# Nanobody substitutions against lumazine synthase

The target is 6,7-dimethyl-8-ribityllumazine synthase from Anaplasmataceae.

Target sequence: MDNIKLLIVVADCYPEISDYMLDGAITQINLHHTSVTYDIIHVPGSFEIPAAIIFAIMSDRYKYDGYIALGCIIKGSTDHHHYISNSVSMSLGEIAIQHAVPLGFGIITTNTLDLAIERADKNKINIGGKAAAAALRMTELHKKFLS

Starting nanobody, numbered sequentially along the chain: EVQLVESGGGLVQAGGSLRLFCAASGFTIKFYRMAWLRQAPGKRREWVADIMAAGTTNYADSVKDRFTISRDNAKNTVSLQMNSLKPEDTAIYFCARVRHFGISGEPVGLSDVEYWGQGTQVTVSS

The two are predicted to dock like this:
Amino acid sequence: MDNIKLLIVVADCYPEISDYMLDGAITQINLHHTSVTYDIIHVPGSFEIPAAIIFAIMSDRYKYDGYIALGCIIKGSTDHHHYISNSVSMSLGEIAIQHAVPLGFGIITTNTLDLAIERADKNKINIGGKAAAAALRMTELHKKFLS
Amino acid sequence: EVQLVESGGGLVQAGGSLRLFCAASGFTIKFYRMAWLRQAPGKRREWVADIMAAGTTNYADSVKDRFTISRDNAKNTVSLQMNSLKPEDTAIYFCARVRHFGISGEPVGLSDVEYWGQGTQVTVSS
Repeated sequence: MDNIKLLIVVADCYPEISDYMLDGAITQINLHHTSVTYDIIHVPGSFEIPAAIIFAIMSDRYKYDGYIALGCIIKGSTDHHHYISNSVSMSLGEIAIQHAVPLGFGIITTNTLDLAIERADKNKINIGGKAAAAALRMTELHKKFLS
Repeated sequence: EVQLVESGGGLVQAGGSLRLFCAASGFTIKFYRMAWLRQAPGKRREWVADIMAAGTTNYADSVKDRFTISRDNAKNTVSLQMNSLKPEDTAIYFCARVRHFGISGEPVGLSDVEYWGQGTQVTVSS
């Protein structure tokens, strides 16, 4: 049985943006040529996404073929957002390499909510859908080398 | 603001059927694990059924094969069809949104519930 099971970890601090990204990601999953199922975990902010993925990777009870990280960071008047964006991006890259797991990166960093909506909207840039597509392609690649 | 409003409760004879509805506002139900829980008189609130974001359904052993949870994403509602009702099913039924734990194979604990509805009474007479 060639079913793929994905874990989607989504940050909820900008719920309009997370809804857009989830819609894009799920739409992409449903278009995939083989059967794909998924679980969704909601975390407070983008900073929490890497840890949640590690919790799942290290679990003996919950096994996933691949992961999708969905988050949004909107820049404020301070440099705090640069620190968070860099930390999340580096941690997610490290997780994918160190644990050899397929992982789709869907973290939006923009200056305004309107720019974030454009990136999240599946009819525009569709970052959520692109993250799901990447996760699915890397999952298939990973399975090919393991088979 | 997140709100969950239950309806469809009432009095029904044993062996009868009833359908509960939960109208959700302030969020999109298809992205969350949604659940029904119930509280019988003098008892603790207990999980009855839930539906995962991907559509998989889970049921407590006591209601399996008698109850069916479903959702209508277009109307943003969750339903619970209750068949072959028993006096033991008498309870206040609550619609719930599960906080952050939408993982398959795990029952919904009370600490996992983020938002509750006000509840709807179901009374099953013998």

All structures and effects described here come from computation, not from experiment.

## 1. What does G102F do in CDR3?

Result: The predicted effect is negative. The binder's Gly102 only grazes target Asp39, and with phenylalanine there the complex cannot be modelled reliably. The loop may need glycine's flexibility or small size.

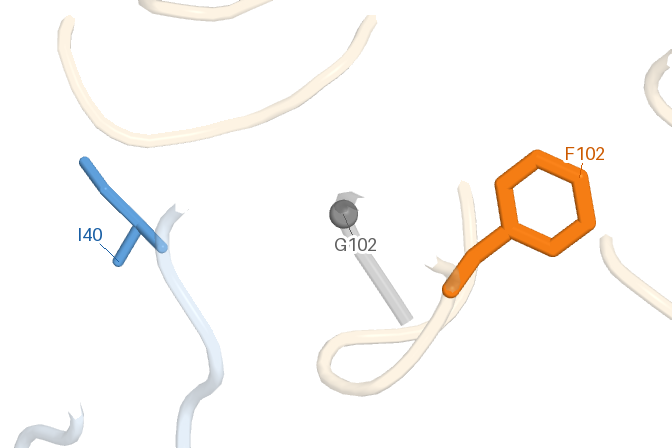
G102F is shown near target Ile40, with the old side chain gray, the new one orange and target residues blue. Only one of the repeated predictions is pictured each time, with dashes for its possible hydrogen bonds; the text goes by what most predictions agree on, which may be fewer bonds.

## 2. How does K30P+Y32D affect CDR1?

Result: This design underperforms badly in silico. In the parent sequence, Lys30 forms a salt bridge with target Asp23, and Tyr32 rests against target His42. The variant, which has no dependable pose, gives up both the positive charge and the ring, and either loss could matter.

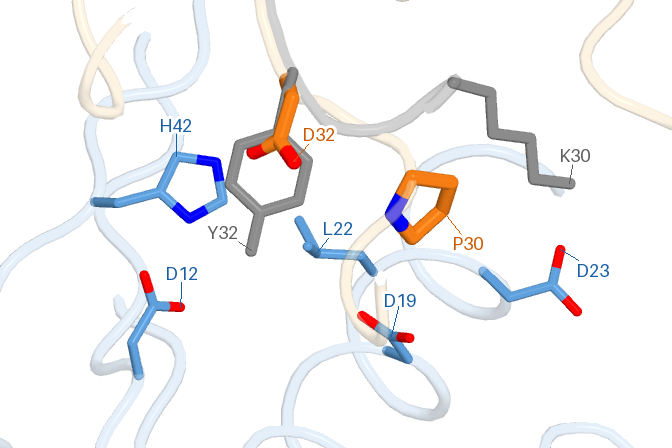
K30P+Y32D is overlaid on the parent pose near target Asp23 and His42.

## 3. What happens with G102A+G105R?

Result: The pair underperforms in silico. Binder Gly102 has marginal contact with the target and Gly105 nothing consistent, so contacts do not explain the decline. The variant's placement is uncertain, perhaps because replacing two glycines restricts CDR3.

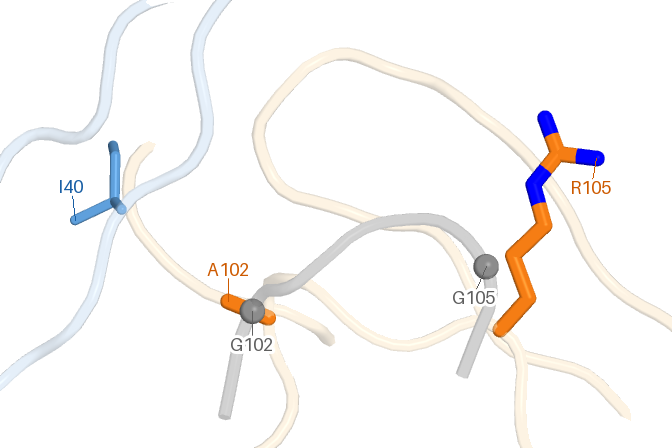
G102A+G105R appears with target Ile40.

## 4. How does G102A+E106R fare?

Result: The predicted effect is strongly negative, and no clear binding mode emerges. Glu106 in CDR3 ordinarily pairs with target Arg61, while touching and hydrogen bonding to target Tyr62. An arginine would plausibly repel Arg61, although the accompanying loss of Gly102 may contribute.

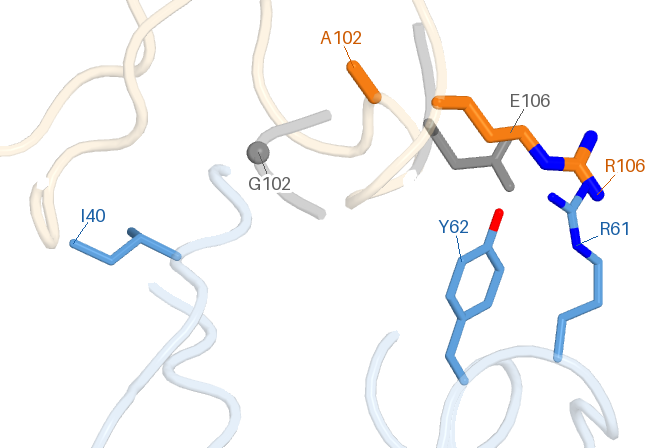
G102A+E106R is laid onto the parent pose beside target Ile40, Arg61 and Tyr62.

## 5. What does H100F change in CDR3?

Result: This design outperforms the start in silico and becomes the parent sequence. The binder's His100 has no lasting contact, whereas Phe100 lies against target His42. The less polar ring probably makes a better packing partner for that histidine.

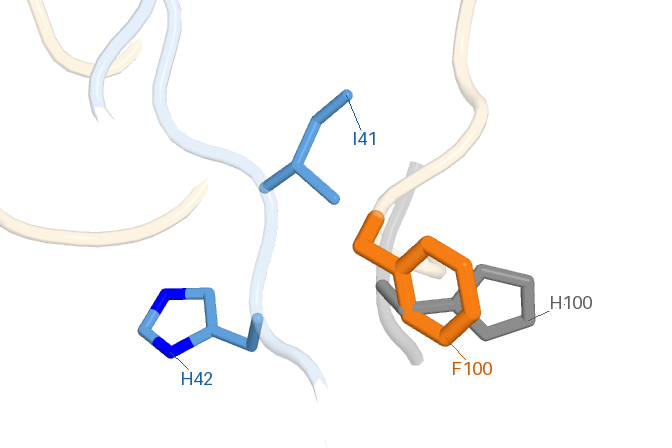
H100F is shown with target Ile41 and His42.

## 6. What follows from F31H+A53L?

Result: The pair underperforms by a wide margin in silico. Phe31 in CDR1 nestles against target Asp19, Leu22, Asp23, Ile26 and Ile40, and its backbone hydrogen bonds to His42. Ala53 in CDR2 also touches Ile40. The variant cannot be placed with confidence, possibly because histidine is too polar, leucine too bulky, or both.

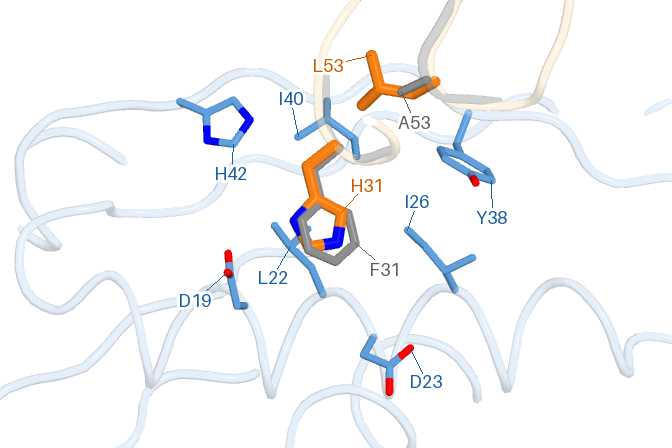
F31H+A53L is overlaid on the parent pose near target Leu22, Ile26 and Ile40.

## 7. How does F31L compare?

Result: The predicted effect is sharply negative. Binder Leu31 still meets target Asp19, Leu22 and Asp23, but loses Ile26, Ile40 and the backbone bond to His42. Hydrophobicity alone seems insufficient without the ring's reach.

Other contacts shift too. Binder Tyr32 replaces Thr28 as the hydrogen bond partner of target Asp19, binder Ala53 leaves target Ile40, and binder Lys30 approaches the like charge of target Lys122.

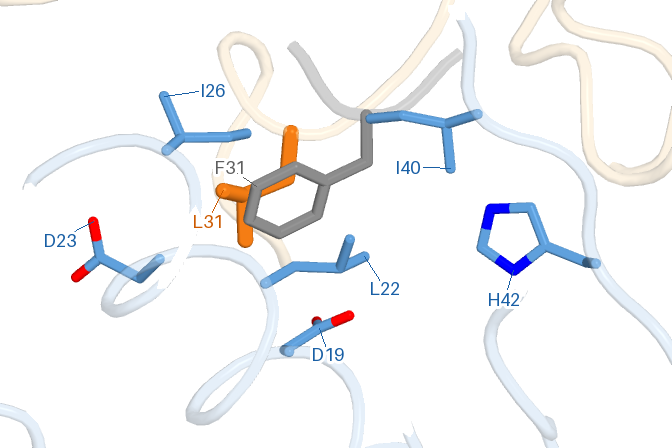
F31L appears among target Asp19, Leu22, Asp23, Ile26, Ile40 and His42.

## 8. What is the effect of A54V+I103K?

Result: In silico, this design greatly underperforms the parent sequence. Before the change, Ala54 in CDR2 sits against target Tyr38, and Ile103 in CDR3 against target Tyr62. The new contacts are unresolved. Branching at 54 or a charge at 103 could each disturb the packing on these tyrosines.

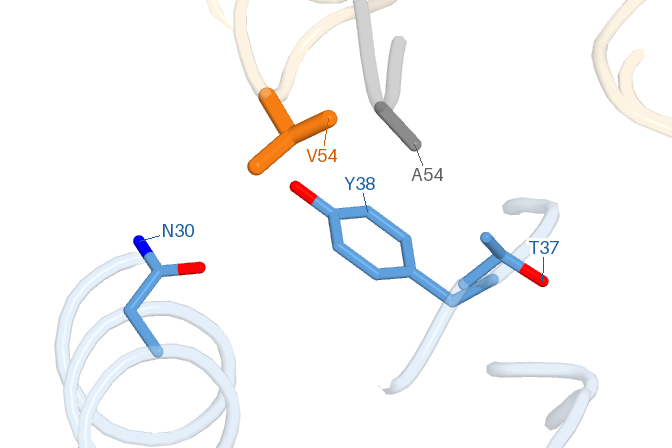
A54V is shown with target Asn30, Thr37 and Tyr38.

## 9. What does the charge reversal K30D do?

Result: It has a large negative predicted effect. The binder's Lys30 pairs with target Asp23, and aspartate would turn that attraction into repulsion. The variant yields no trustworthy structure, but this single substitution suggests that the salt bridge matters.

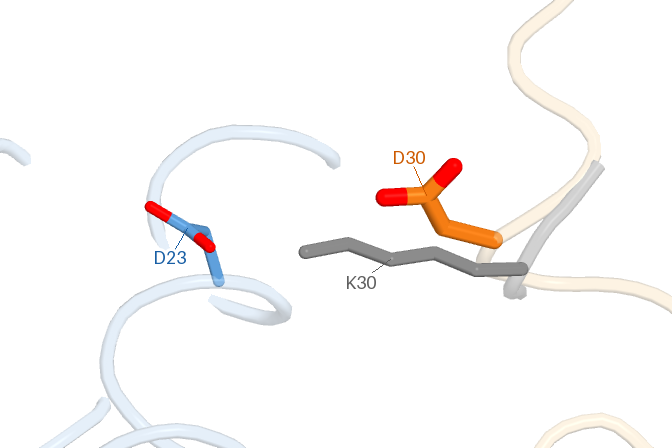
K30D is laid onto the parent pose beside target Asp23.

## 10. How does A54F play out in CDR2?

Result: The design underperforms heavily in silico. Binder Phe54 keeps alanine's contact with target Tyr38 and adds Thr37, so the contacts alone do not account for the outcome. A large nonpolar group may simply fit poorly along this strand.

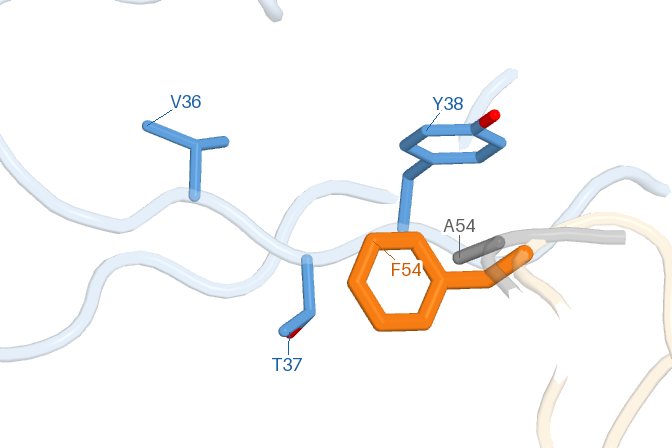
A54F appears with target Val36, Thr37 and Tyr38.

## 11. What about F31M?

Result: The predicted effect is strongly negative, leaving the binder's position in doubt. Methionine is hydrophobic but flexible, and probably cannot reproduce the broad face that Phe31 presents to target Leu22 and Ile26. Together with F31L, this points to a need for phenylalanine's shape.

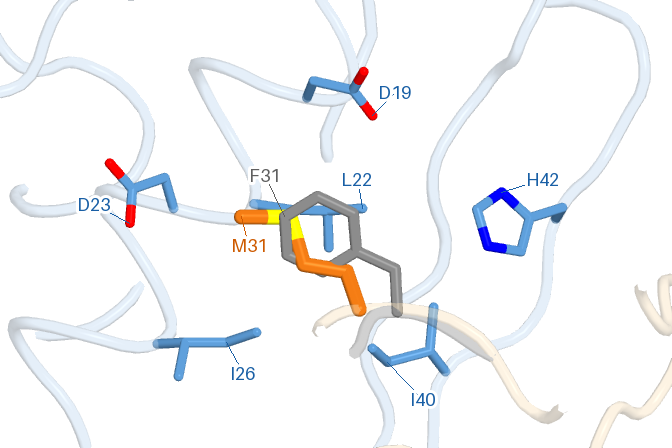
F31M is shown near target Leu22, Ile26 and Ile40.

## 12. Where does Y32F+A53I lead?

Result: It underperforms severely in silico, with no settled pose. The binder loses the hydroxyl of Tyr32, which leans on target His42, and gains bulk where Ala53 meets target Ile40. Crowding at 53 is a reasonable guess, but this pair cannot separate the two effects.

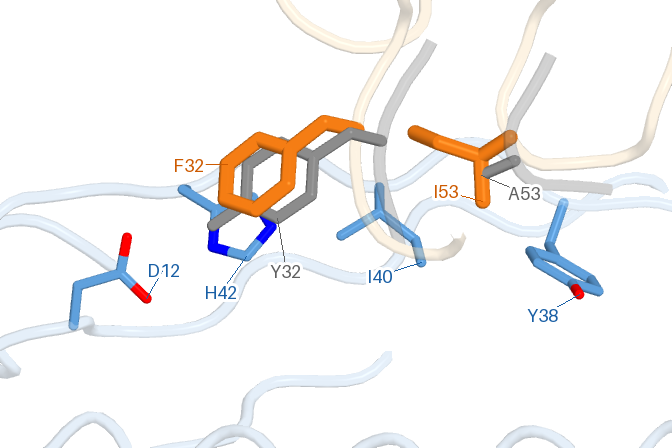
Y32F+A53I appears with target Asp12, Tyr38, Ile40 and His42.

## 13. How does A53N+F101W perform?

Result: The predicted effect is markedly negative. Asparagine brings a larger, polar group to Ala53's contact with target Ile40, while tryptophan enlarges a CDR3 residue that only brushes target Tyr62. The modelled complex is unreliable, and either substitution could be responsible.

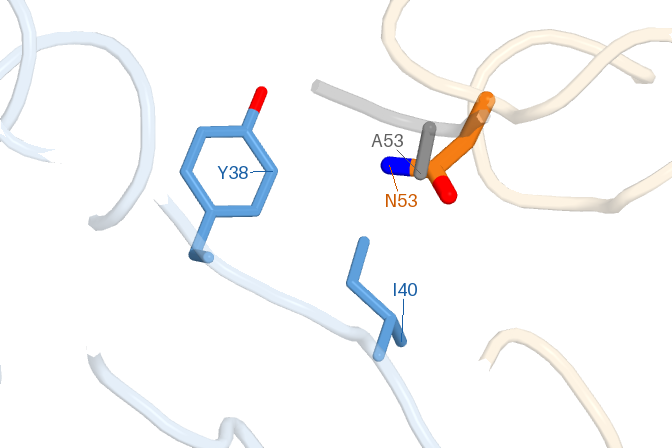
A53N is shown beside target Tyr38 and Ile40.

## 14. What does Y32N do?

Result: This design underperforms in silico. Binder Asn32 retains only a trace of tyrosine's contact with target His42. Binder Arg99 now packs against His42 and forms a salt bridge with target Asp12, but this apparently does not make up for the missing ring.

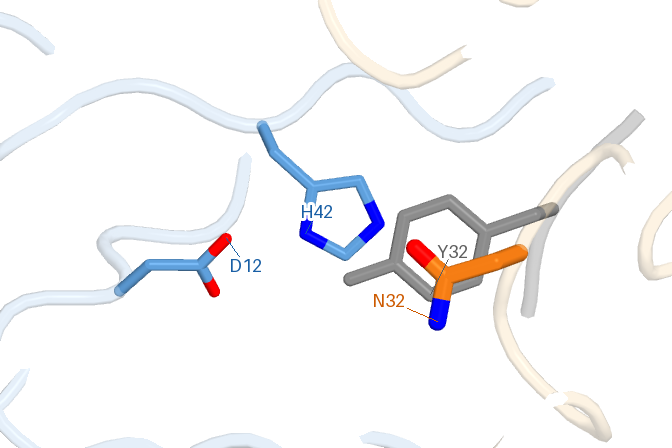
Y32N appears with target Asp12 and His42.

## 15. How does M52N+A54D affect CDR2?

Result: The predicted effect is strongly positive, and both substitutions join H100F in the parent sequence. Binder Met52 hardly reaches target Asp39, whereas Asn52 hydrogen bonds to it and to the backbone of target Tyr38. Binder Asp54 keeps alanine's contact with Tyr38, bonds to its backbone too, and touches target Thr37. In CDR3, Gly102 gains a backbone-to-backbone hydrogen bond with target Ile40.

Short polar side chains likely suit the exposed backbone of this strand, though neither substitution can be credited alone.

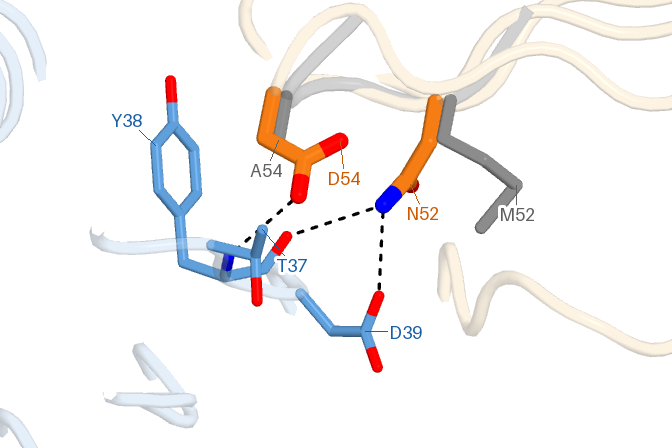
M52N+A54D is shown with target Thr37, Tyr38 and Asp39.

## 16. What happens with D54L?

Result: It greatly underperforms the new parent sequence in silico. Leucine branches like the binder's Asp54, but its side chain cannot hydrogen bond to the backbone of target Tyr38. No convincing pose results, plausibly because that bond is traded for nonpolar bulk.

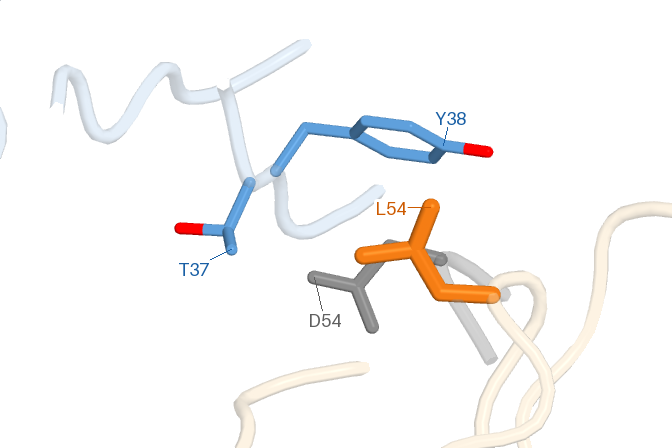
D54L appears beside target Thr37 and Tyr38.

## 17. What does A53I do on its own?

Result: The predicted effect is large and negative. Binder Ala53 meets target Ile40 with just a methyl side chain, and isoleucine's contacts cannot be established. The space is probably too tight for more, which would fit the earlier pairs carrying leucine, isoleucine or asparagine here.

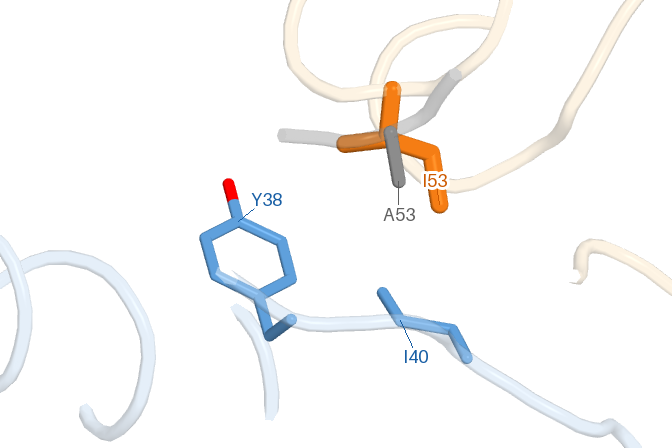
A53I is shown with target Tyr38 and Ile40.

## 18. How does D54R fare?

Result: This design underperforms substantially in silico, and its interface is uncertain. The binder's Asp54 fits against target Thr37 and Tyr38 and can accept a backbone hydrogen bond. Arginine is much longer and its side chain is a donor, so it probably cannot fill that role.

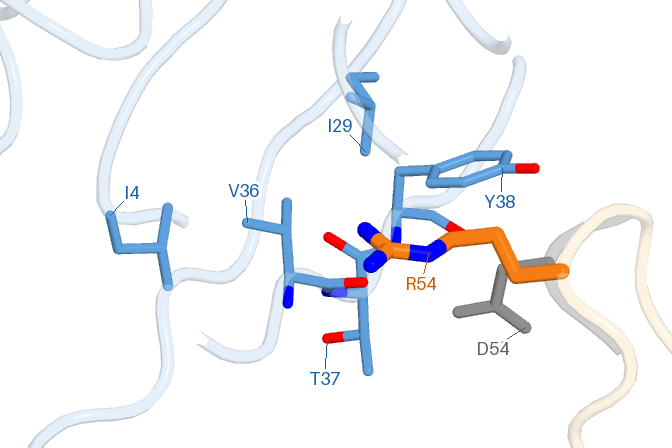
D54R is overlaid on the parent pose near target Val36, Thr37 and Tyr38.

## What this target wants from a binder

The best design is M52N+A54D+H100F, which far outperforms the start in silico and has a confidently predicted interface.

Final sequence: EVQLVESGGGLVQAGGSLRLFCAASGFTIKFYRMAWLRQAPGKRREWVADINADGTTNYADSVKDRFTISRDNAKNTVSLQMNSLKPEDTAIYFCARVRFFGISGEPVGLSDVEYWGQGTQVTVSS

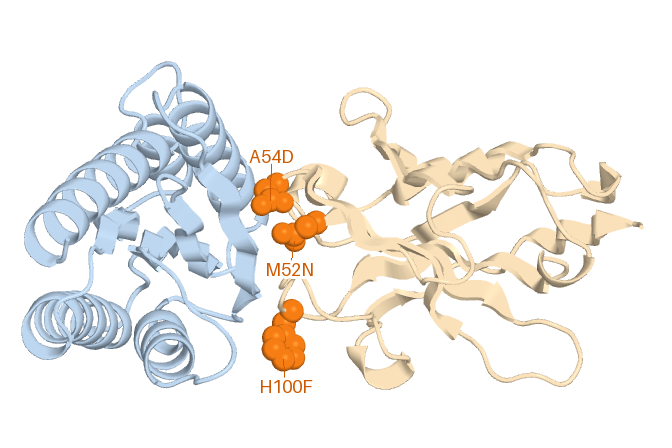
The final complex shows the target in pale blue and the binder in pale orange, with side chains that differ from the start as orange spheres.

In CDR1, the predictions favor phenylalanine at 31 against target Leu22 and Ile26, a positive Lys30 opposite target Asp23, and an aromatic Tyr32 beside target His42. In CDR2, they favor a small Ala53 against target Ile40, flanked by the short polar Asn52 and Asp54, which hydrogen bond to the strand carrying target Tyr38 and Asp39.

In the preferred CDR3, Phe100 and Phe101 cover target His42 and Ile41, while the backbones of Phe100, Gly102 and Ser104 bond to target His42, Ile40 and Asp39, respectively. The binder's nonpolar Ile103 rests on target Tyr62, and its acidic Glu106 pairs with target Arg61.

The predictions argue against reversing the binder's charge at 30 and probably 106, removing the rings at 31 or 32, enlarging Ala53 or Gly102, and placing a bulky hydrophobic residue or arginine at 54.